User: The target is a DUF5655 domain-containing protein from Acidobacteriota.

Target sequence: MKRARPKLHKISEEMKAWSVALADEVASWPQVKFRPMFGFLGAYRANKIFAALPRTRTMDPPNSVAFKLPMENKRLRAKAQSDKRIHFADMARASWLTFVMHSDADVNPALEWLGRAYEAAASQKKK

Starting nanobody, numbered sequentially along the chain: QVQLQESGGGLVQAGGSLRLSCAASGNPVSSIGIGWYRQAPGKEREFVAAIYRKGTTLYADSVKGRFTISRDNAKNTVYLQMNSLKPEDTAVYYCASVRGRYWGQGTQVTVSS

The two are predicted to dock like this:
Amino acid sequence: MKRARPKLHKISEEMKAWSVALADEVASWPQVKFRPMFGFLGAYRANKIFAALPRTRTMDPPNSVAFKLPMENKRLRAKAQSDKRIHFADMARASWLTFVMHSDADVNPALEWLGRAYEAAASQKKK
Amino acid sequence: QVQLQESGGGLVQAGGSLRLSCAASGNPVSSIGIGWYRQAPGKEREFVAAIYRKGTTLYADSVKGRFTISRDNAKNTVYLQMNSLKPEDTAVYYCASVRGRYWGQGTQVTVSS
Repeated sequence: MKRARPKLHKISEEMKAWSVALADEVASWPQVKFRPMFGFLGAYRANKIFAALPRTRTMDPPNSVAFKLPMENKRLRAKAQSDKRIHFADMARASWLTFVMHSDADVNPALEWLGRAYEAAASQKKK
Repeated sequence: QVQLQESGGGLVQAGGSLRLSCAASGNPVSSIGIGWYRQAPGKEREFVAAIYRKGTTLYADSVKGRFTISRDNAKNTVYLQMNSLKPEDTAVYYCASVRGRYWGQGTQVTVSS
């Protein structure tokens, strides 16, 4: 399968505000560090990345955040498939998923998924 | 471990006001985000309002301008002031941490016409 490189569009002010709110909450979780990426903020628990939050560029779809669920956790992945806000794009066989935000009411459900990704990153071993 | 307890529910006439309280124990209320949710009979639980660690507040569109969430760190309590109540605001109201890890037991609010 041939993969086109996605275009990175400028973040909307609305998505920027959501990303800031999410990052502020996530920053309080034990062992979390942020590392900048091009256009995004990577969230790490110890040395394991578990989320990417838009900072200056959008994801595809727009107004989305990305989070990591292990492929082996079938229960959590099945739960993700039943959530209409979660997108399984070309990464359906990969550990990365996206959560699409439509309104302020989506901030807490997004935090719940980021929390699940954070807990899944509890390994003391590097990838 | 955080424990949350709602209070302040009751029966009120349409157009009236009510203040709900969410008392927290185990952690300072300022160290976690706290939200309010509601569930009417036969409906899914829905978001009402949240106050985050740094003081940002968010509201569902259906309650903007009528409800106000606030926090009193000295009393370790989050409040939901509900004004201009309508019969469709009738529900069990829950407070919860914004990650969804800790939930209160709920308090009934009934708005009569």

Advisor: All structures and binding effects here are computed predictions, and none is an experimental measurement.

User: The binder's R99, in CDR3, rests against the target's W29 and forms a salt bridge with its E119. R to L at position 99: keep or toss?

Advisor: Toss; predicted binding worsens sharply. Leucine touches the target's L111 but neither of arginine's partners, and the binder's V98 loses its own contact with L111. Leucine carries no charge and may be too short to reach W29.

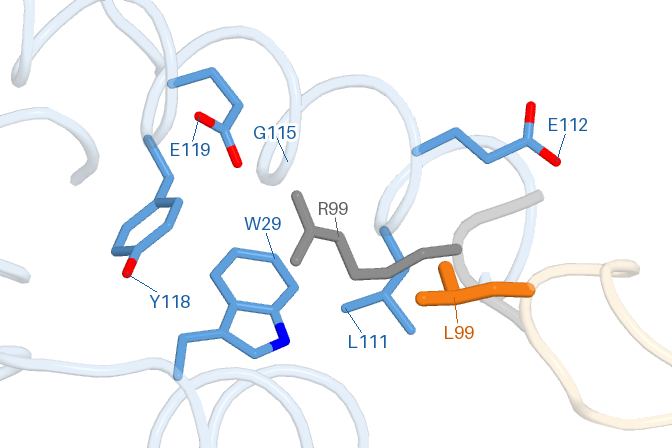
R to L at position 99, with the old side chain gray, the new one orange and target residues blue, including W29, L111 and E119. Here and below, any dashes link polar atoms that lie close in one sampled model; the text counts only contacts that most of the models share.

User: The binder's R53, in CDR2, hydrogen-bonds with the target's D24 and E25 and lies against E25 and S28. Its V98 sits on the target's E25, N108 and L111. Is R to H at 53, V to S at 98 and R to Y at 99 bad news for binding?

Advisor: Neither good nor bad, as predicted, so the starting sequence remains the working design. H53 keeps the same partners, while S98 has no stable contact. Y99 hydrogen-bonds to the target's E25 and W29 and covers N108 and L111, so it may compensate for the missing valine.

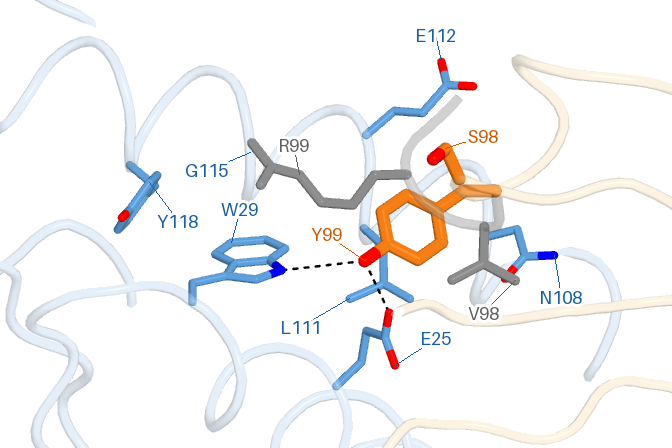
R to Y at 99 and V to S at 98, with target residues including E25, W29, N108 and L111.

User: The binder's G100 only grazes the target's E112. Does G to D at position 100 help or hurt?

Advisor: It hurts predicted binding badly, and no reliable bound arrangement emerges. Aspartate may be repelled by E112, or CDR3 may need a backbone shape that glycine adopts more easily.

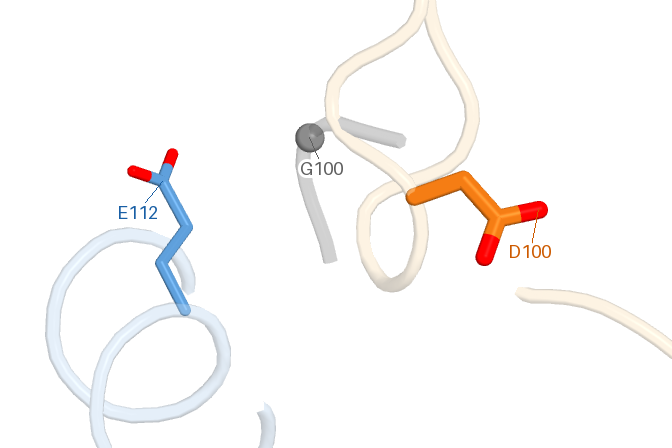
G to D at 100, overlaid on the working design's pose beside target E112.

User: The binder's Y52, in CDR2, leans on the target's E25 and V107 and hydrogen-bonds to N108. Y to W at 52, with R to Y at 99, the W29 and E119 contact: keep or toss?

Advisor: Toss; modelled binding falls steeply, with no trustworthy placement on the target. Tyrosine at 99 was tolerated in other company, which casts suspicion on tryptophan, a bulkier ring without the hydroxyl. This variant cannot separate the two swaps, though.

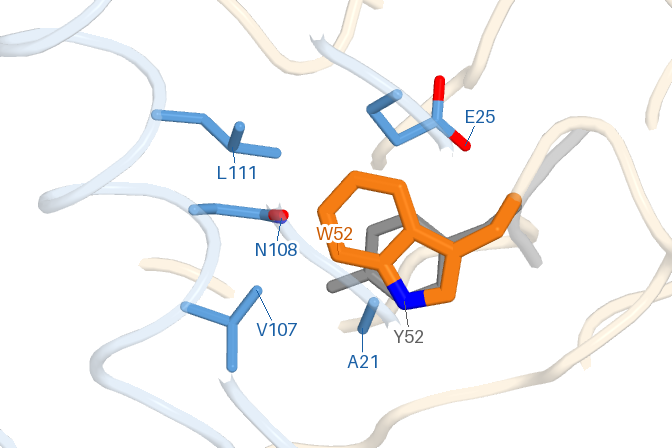
Y to W at 52, with target A21, E25, V107, N108 and L111.

User: Back to the binder's R53, which meets the target's D24, E25 and S28. Is R to K at position 53 bad news?

Advisor: Yes, predicted binding is weaker. K53 bonds to the target's D24 and S28, but both it and the binder's Y52 lose E25. New contacts nearby, with the target's A21 and D24, apparently do not make up for that. Keeping the positive charge is not enough.

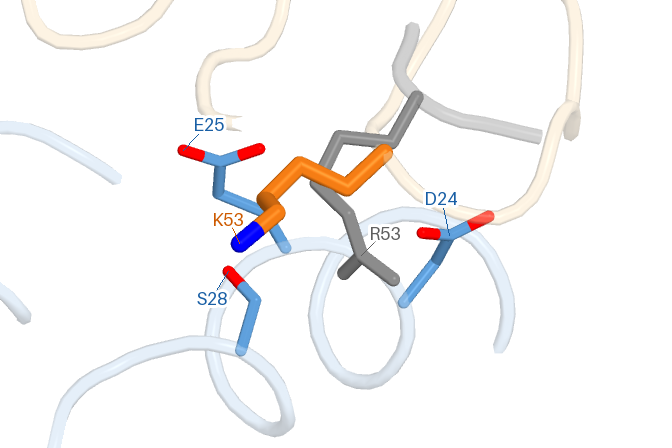
R to K at 53, with target D24, E25 and S28.

User: The binder's G33, in CDR1, just brushes the target's E25. Does G to F at position 33 help or hurt?

Advisor: It hurts greatly in the prediction, which finds no convincing complex. A glycine with little contact can look like spare room, but a ring here probably crowds the target's E25 or the neighboring binder loops.

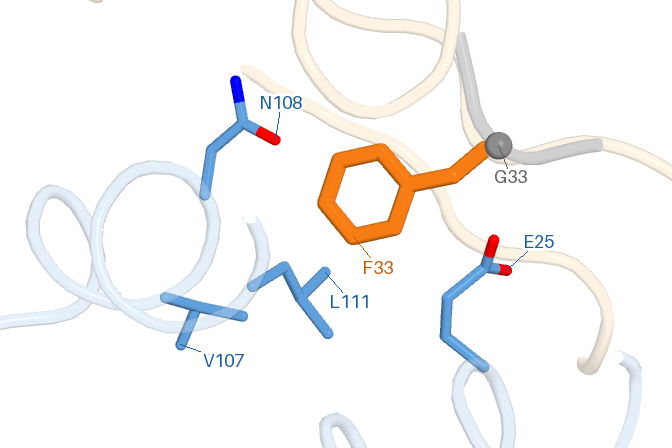
G to F at 33, with target E25, V107, N108 and L111.

User: The binder's V98 nestles among the target's E25, N108 and L111. V to L at position 98: keep or toss?

Advisor: Toss; computed binding worsens. Leucine touches the same residues, and the binder's R99 now reaches L111, but the hydrogen bond from the binder's Y52 to the target's N108 disappears. The longer side chain may disturb that adjacent pairing.

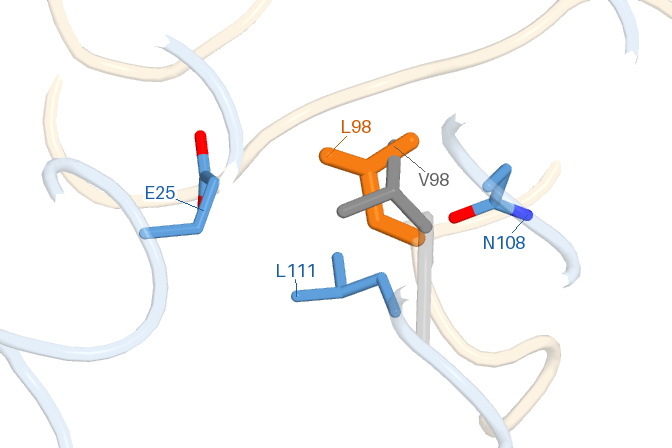
V to L at 98, with target E25, N108 and L111.

User: The binder's G33 and G100 skim the target's E25 and E112, and its R99 holds W29 and E119. Is G to Y at 33, R to I at 99 and G to K at 100 bad news?

Advisor: Yes, very bad news for predicted binding, with no dependable pose. No single swap can be blamed, although the ring at 33 could crowd the interface as phenylalanine seems to.

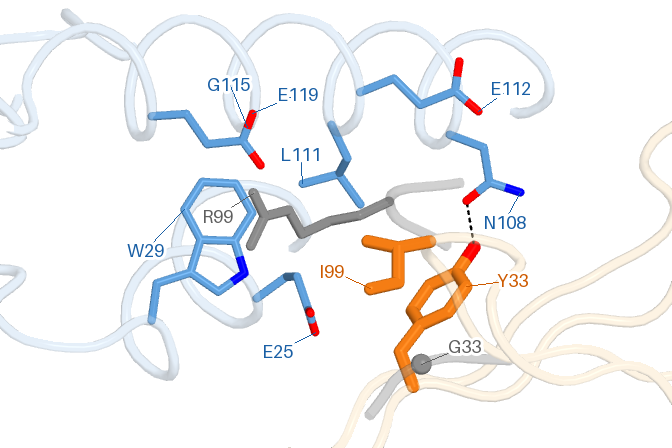
R to I at 99 and G to Y at 33, with target residues including E25, W29 and E119.

User: Take the binder's G33 and R53, both by the target's E25, and its R99, on W29 and E119. Does G to R at 33, R to Y at 53 and R to Q at 99 help or hurt?

Advisor: It hurts, with a large predicted drop. R33 gains a salt bridge to the target's E25 and a hydrogen bond to S28, Y53 keeps backbone bonds to D24 and E25, and Q99 touches W29 but not E119. However, the binder shifts, and its V98 leaves the target's N108 and L111. The new salt bridge may come at the expense of the overall fit.

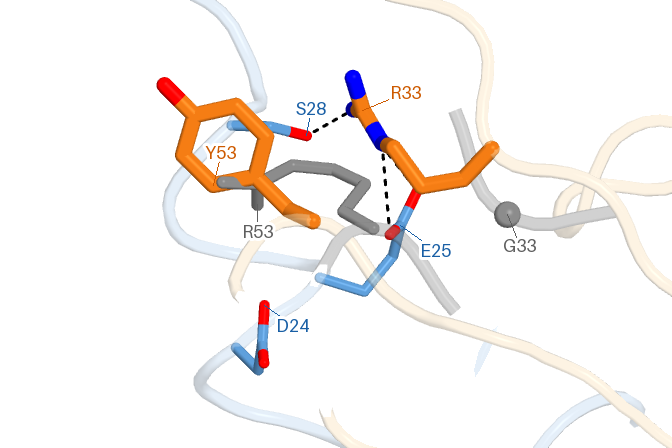
R to Y at 53 and G to R at 33, with target D24, E25 and S28.

User: In CDR3, V98, R99 and G100 run from the target's E25 and N108 across to W29 and E119. V to I at 98, R to G at 99 and G to S at 100: keep or toss?

Advisor: Toss; expected binding is much poorer, and the binder finds no well-defined position. Glycine at 99 leaves nothing to cover the target's W29, and the other swaps add bulk, so several causes are plausible.

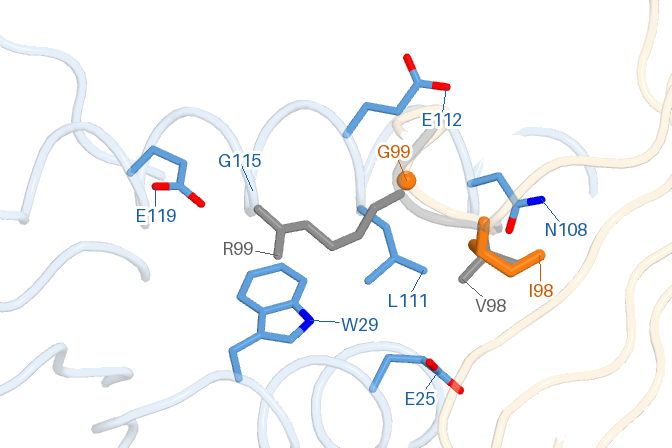
V to I at 98 and R to G at 99, overlaid on the working design's pose, with target residues including E25, W29 and L111.

User: Again the binder's R53, on the target's D24, E25 and S28, and R99, on W29 and E119. Is R to N at 53 with R to M at 99 bad news?

Advisor: No, it's good news: predicted binding improves, and this becomes the working design. N53 stays on the target's E25 and S28, and the binder's backbone from 53 to 55 now bonds to D24. M99 gives up the salt bridge but spans the target's W29, L111 and E112. Long, flexible methionine may retain the reach that leucine lacked, though the credit belongs to the pair.

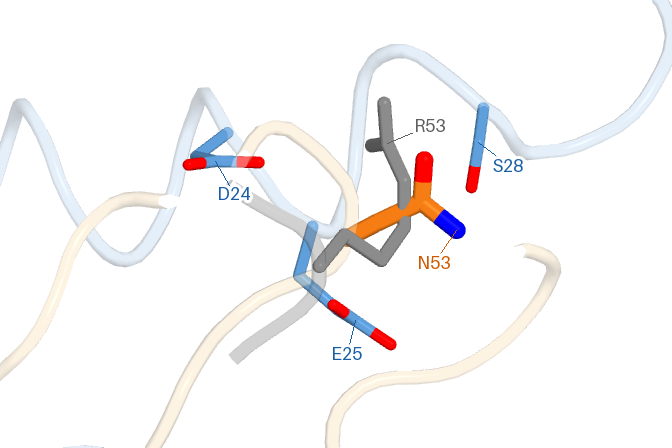
R to N at 53, with target D24, E25 and S28.

User: Now the binder's G33 backbone bonds to the target's E25, while Y52 contacts A21, D24, V107 and L111 and bonds to N108. Does G to K at 33 with Y to H at 52 help or hurt?

Advisor: It hurts heavily in the model, leaving no credible binding arrangement. Lysine might be too large despite its favorable charge, and histidine might fill tyrosine's space poorly. Either could be responsible.

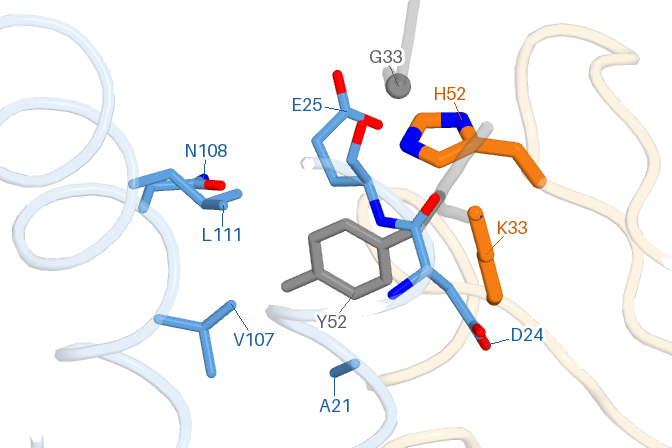
Y to H at 52 and G to K at 33, with target residues including D24, E25, V107 and N108.

User: The binder's A50, in CDR2, scarcely meets the target's N108. A to S at position 50: keep or toss?

Advisor: Keep; predicted binding improves, and S50 joins the working design. Serine hydrogen-bonds to the target's N108, as the binder's Y37 and Y52 do. Its hydroxyl probably gives that amide another partner while adding very little bulk.

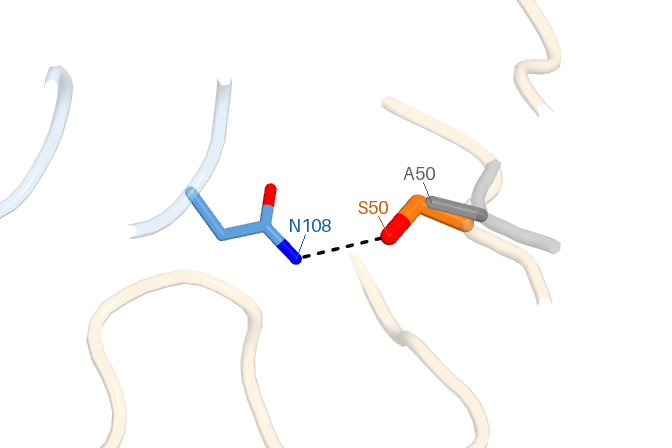
A to S at 50, with target N108.

User: The binder's Y52 lies against the target's A21, D24, E25, V107 and L111 and bonds to N108. Is Y to N at position 52 bad news?

Advisor: Yes, predicted binding is far weaker, and the complex cannot be placed with confidence. Asparagine can form hydrogen bonds, but it likely cannot replace the ring's broad contact with both target helices.

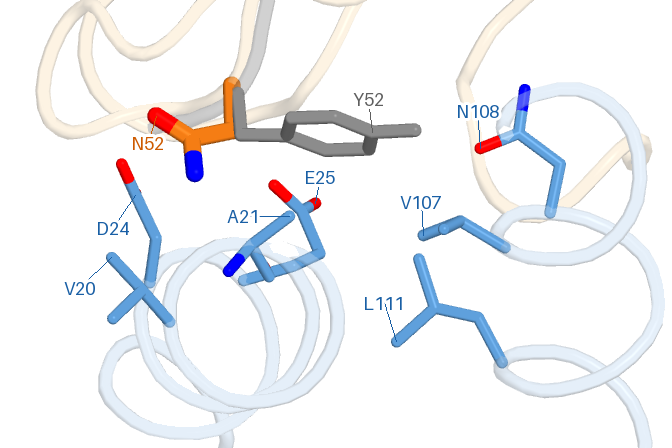
Y to N at 52, overlaid on the working design's pose, with target residues including A21, E25, V107 and N108.

User: The binder's S31, in CDR1, has only glancing contact with the target's S28. Does S to Y at position 31 help or hurt?

Advisor: Neither; computed binding is about the same, and the working design keeps serine. Tyrosine also hardly meets S28, which suggests that this position lies at the rim.

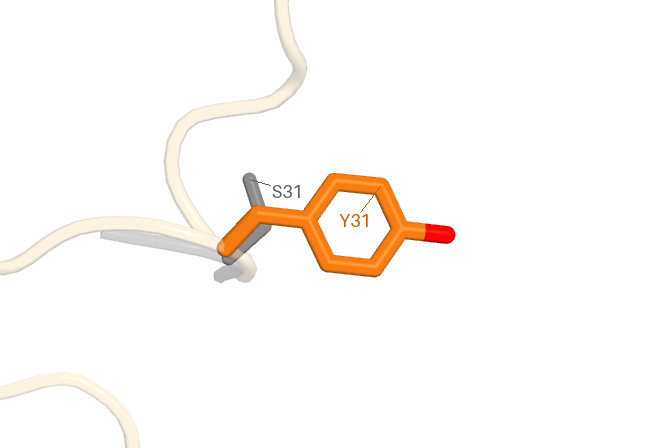
S to Y at 31, with no target residue near enough to be drawn.

User: The binder's I32 grazes the target's E25, its N53 meets D24, E25 and S28, and its Y59 backbone bonds to D104. I to F at 32, N to H at 53 and Y to H at 59: keep or toss?

Advisor: Keep; predicted binding improves, and all three enter the working design. F32 still only grazes the target's E25, H53 has the same contacts as asparagine, and H59 loses the bond to D104. The contacts don't explain the gain.

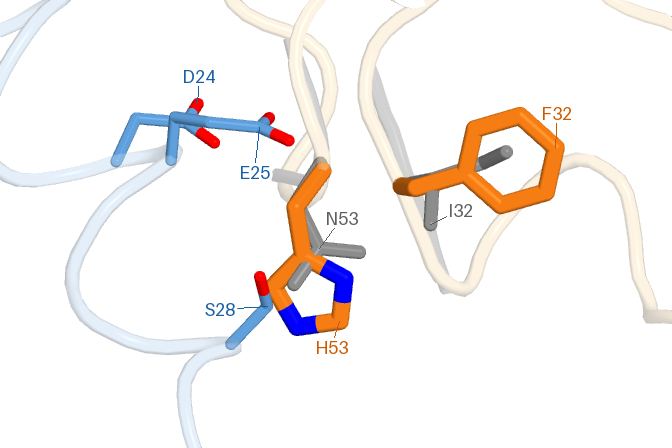
N to H at 53 and I to F at 32, with target D24, E25 and S28.

User: The binder's H53 makes backbone bonds to the target's D24 and E25 and rests on E25 and S28. Is H to R at position 53 bad news?

Advisor: Yes, modelled binding declines, so histidine stays. Arginine forms a salt bridge with the target's D24 but lets go of E25, and the binder's Y52 loses D24, E25 and L111. Despite small gains at the target's W18 and D104, the long side chain seems to unsettle CDR2, much as lysine did.

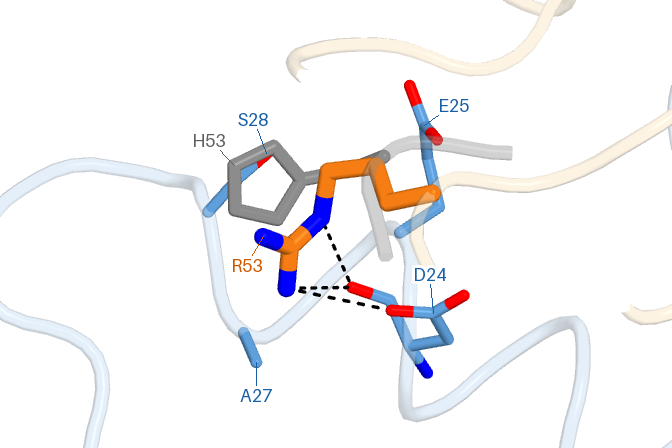
H to R at 53, with target D24, E25, A27 and S28.

User: Which design comes out best overall?

Advisor: The working design, with I to F at 32, A to S at 50, R to H at 53, Y to H at 59 and R to M at 99. It is predicted to bind far better than the start, with a confidently modelled interface.

Final sequence: QVQLQESGGGLVQAGGSLRLSCAASGNPVSSFGIGWYRQAPGKEREFVASIYHKGTTLHADSVKGRFTISRDNAKNTVYLQMNSLKPEDTAVYYCASVMGRYWGQGTQVTVSS

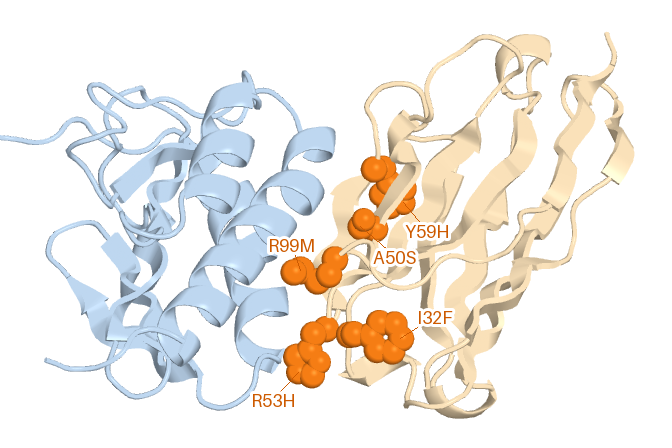
The whole final complex, with the target pale blue, the binder pale orange and side chains that differ from the start as orange spheres.

User: What does this target want from a binder?

Advisor: The predictions favor a close fit across two helical stretches of the target, A21 to S28 and D104 to E112. The binder's Y52 bridges them, and its Y37, S50 and Y52 offer hydroxyls to the target's N108. A compact polar residue at 53, histidine or asparagine, suits E25 and S28 while the CDR2 backbone bonds to D24. In CDR3, the predictions favor a small hydrophobic valine at 98 and a side chain at 99 that reaches both the target's W29 and L111, such as methionine. The binder's F47, L58 and K64, never varied, hold the region around the target's D104.

They disfavor replacing the binder's Y52, G33 or G100, although much of that evidence comes from combined swaps. They also disfavor leucine at 98 or 99, and lysine or arginine at 53. Although this target surface is acidic, a new salt bridge does not pay off in these predictions when the surrounding packing is lost.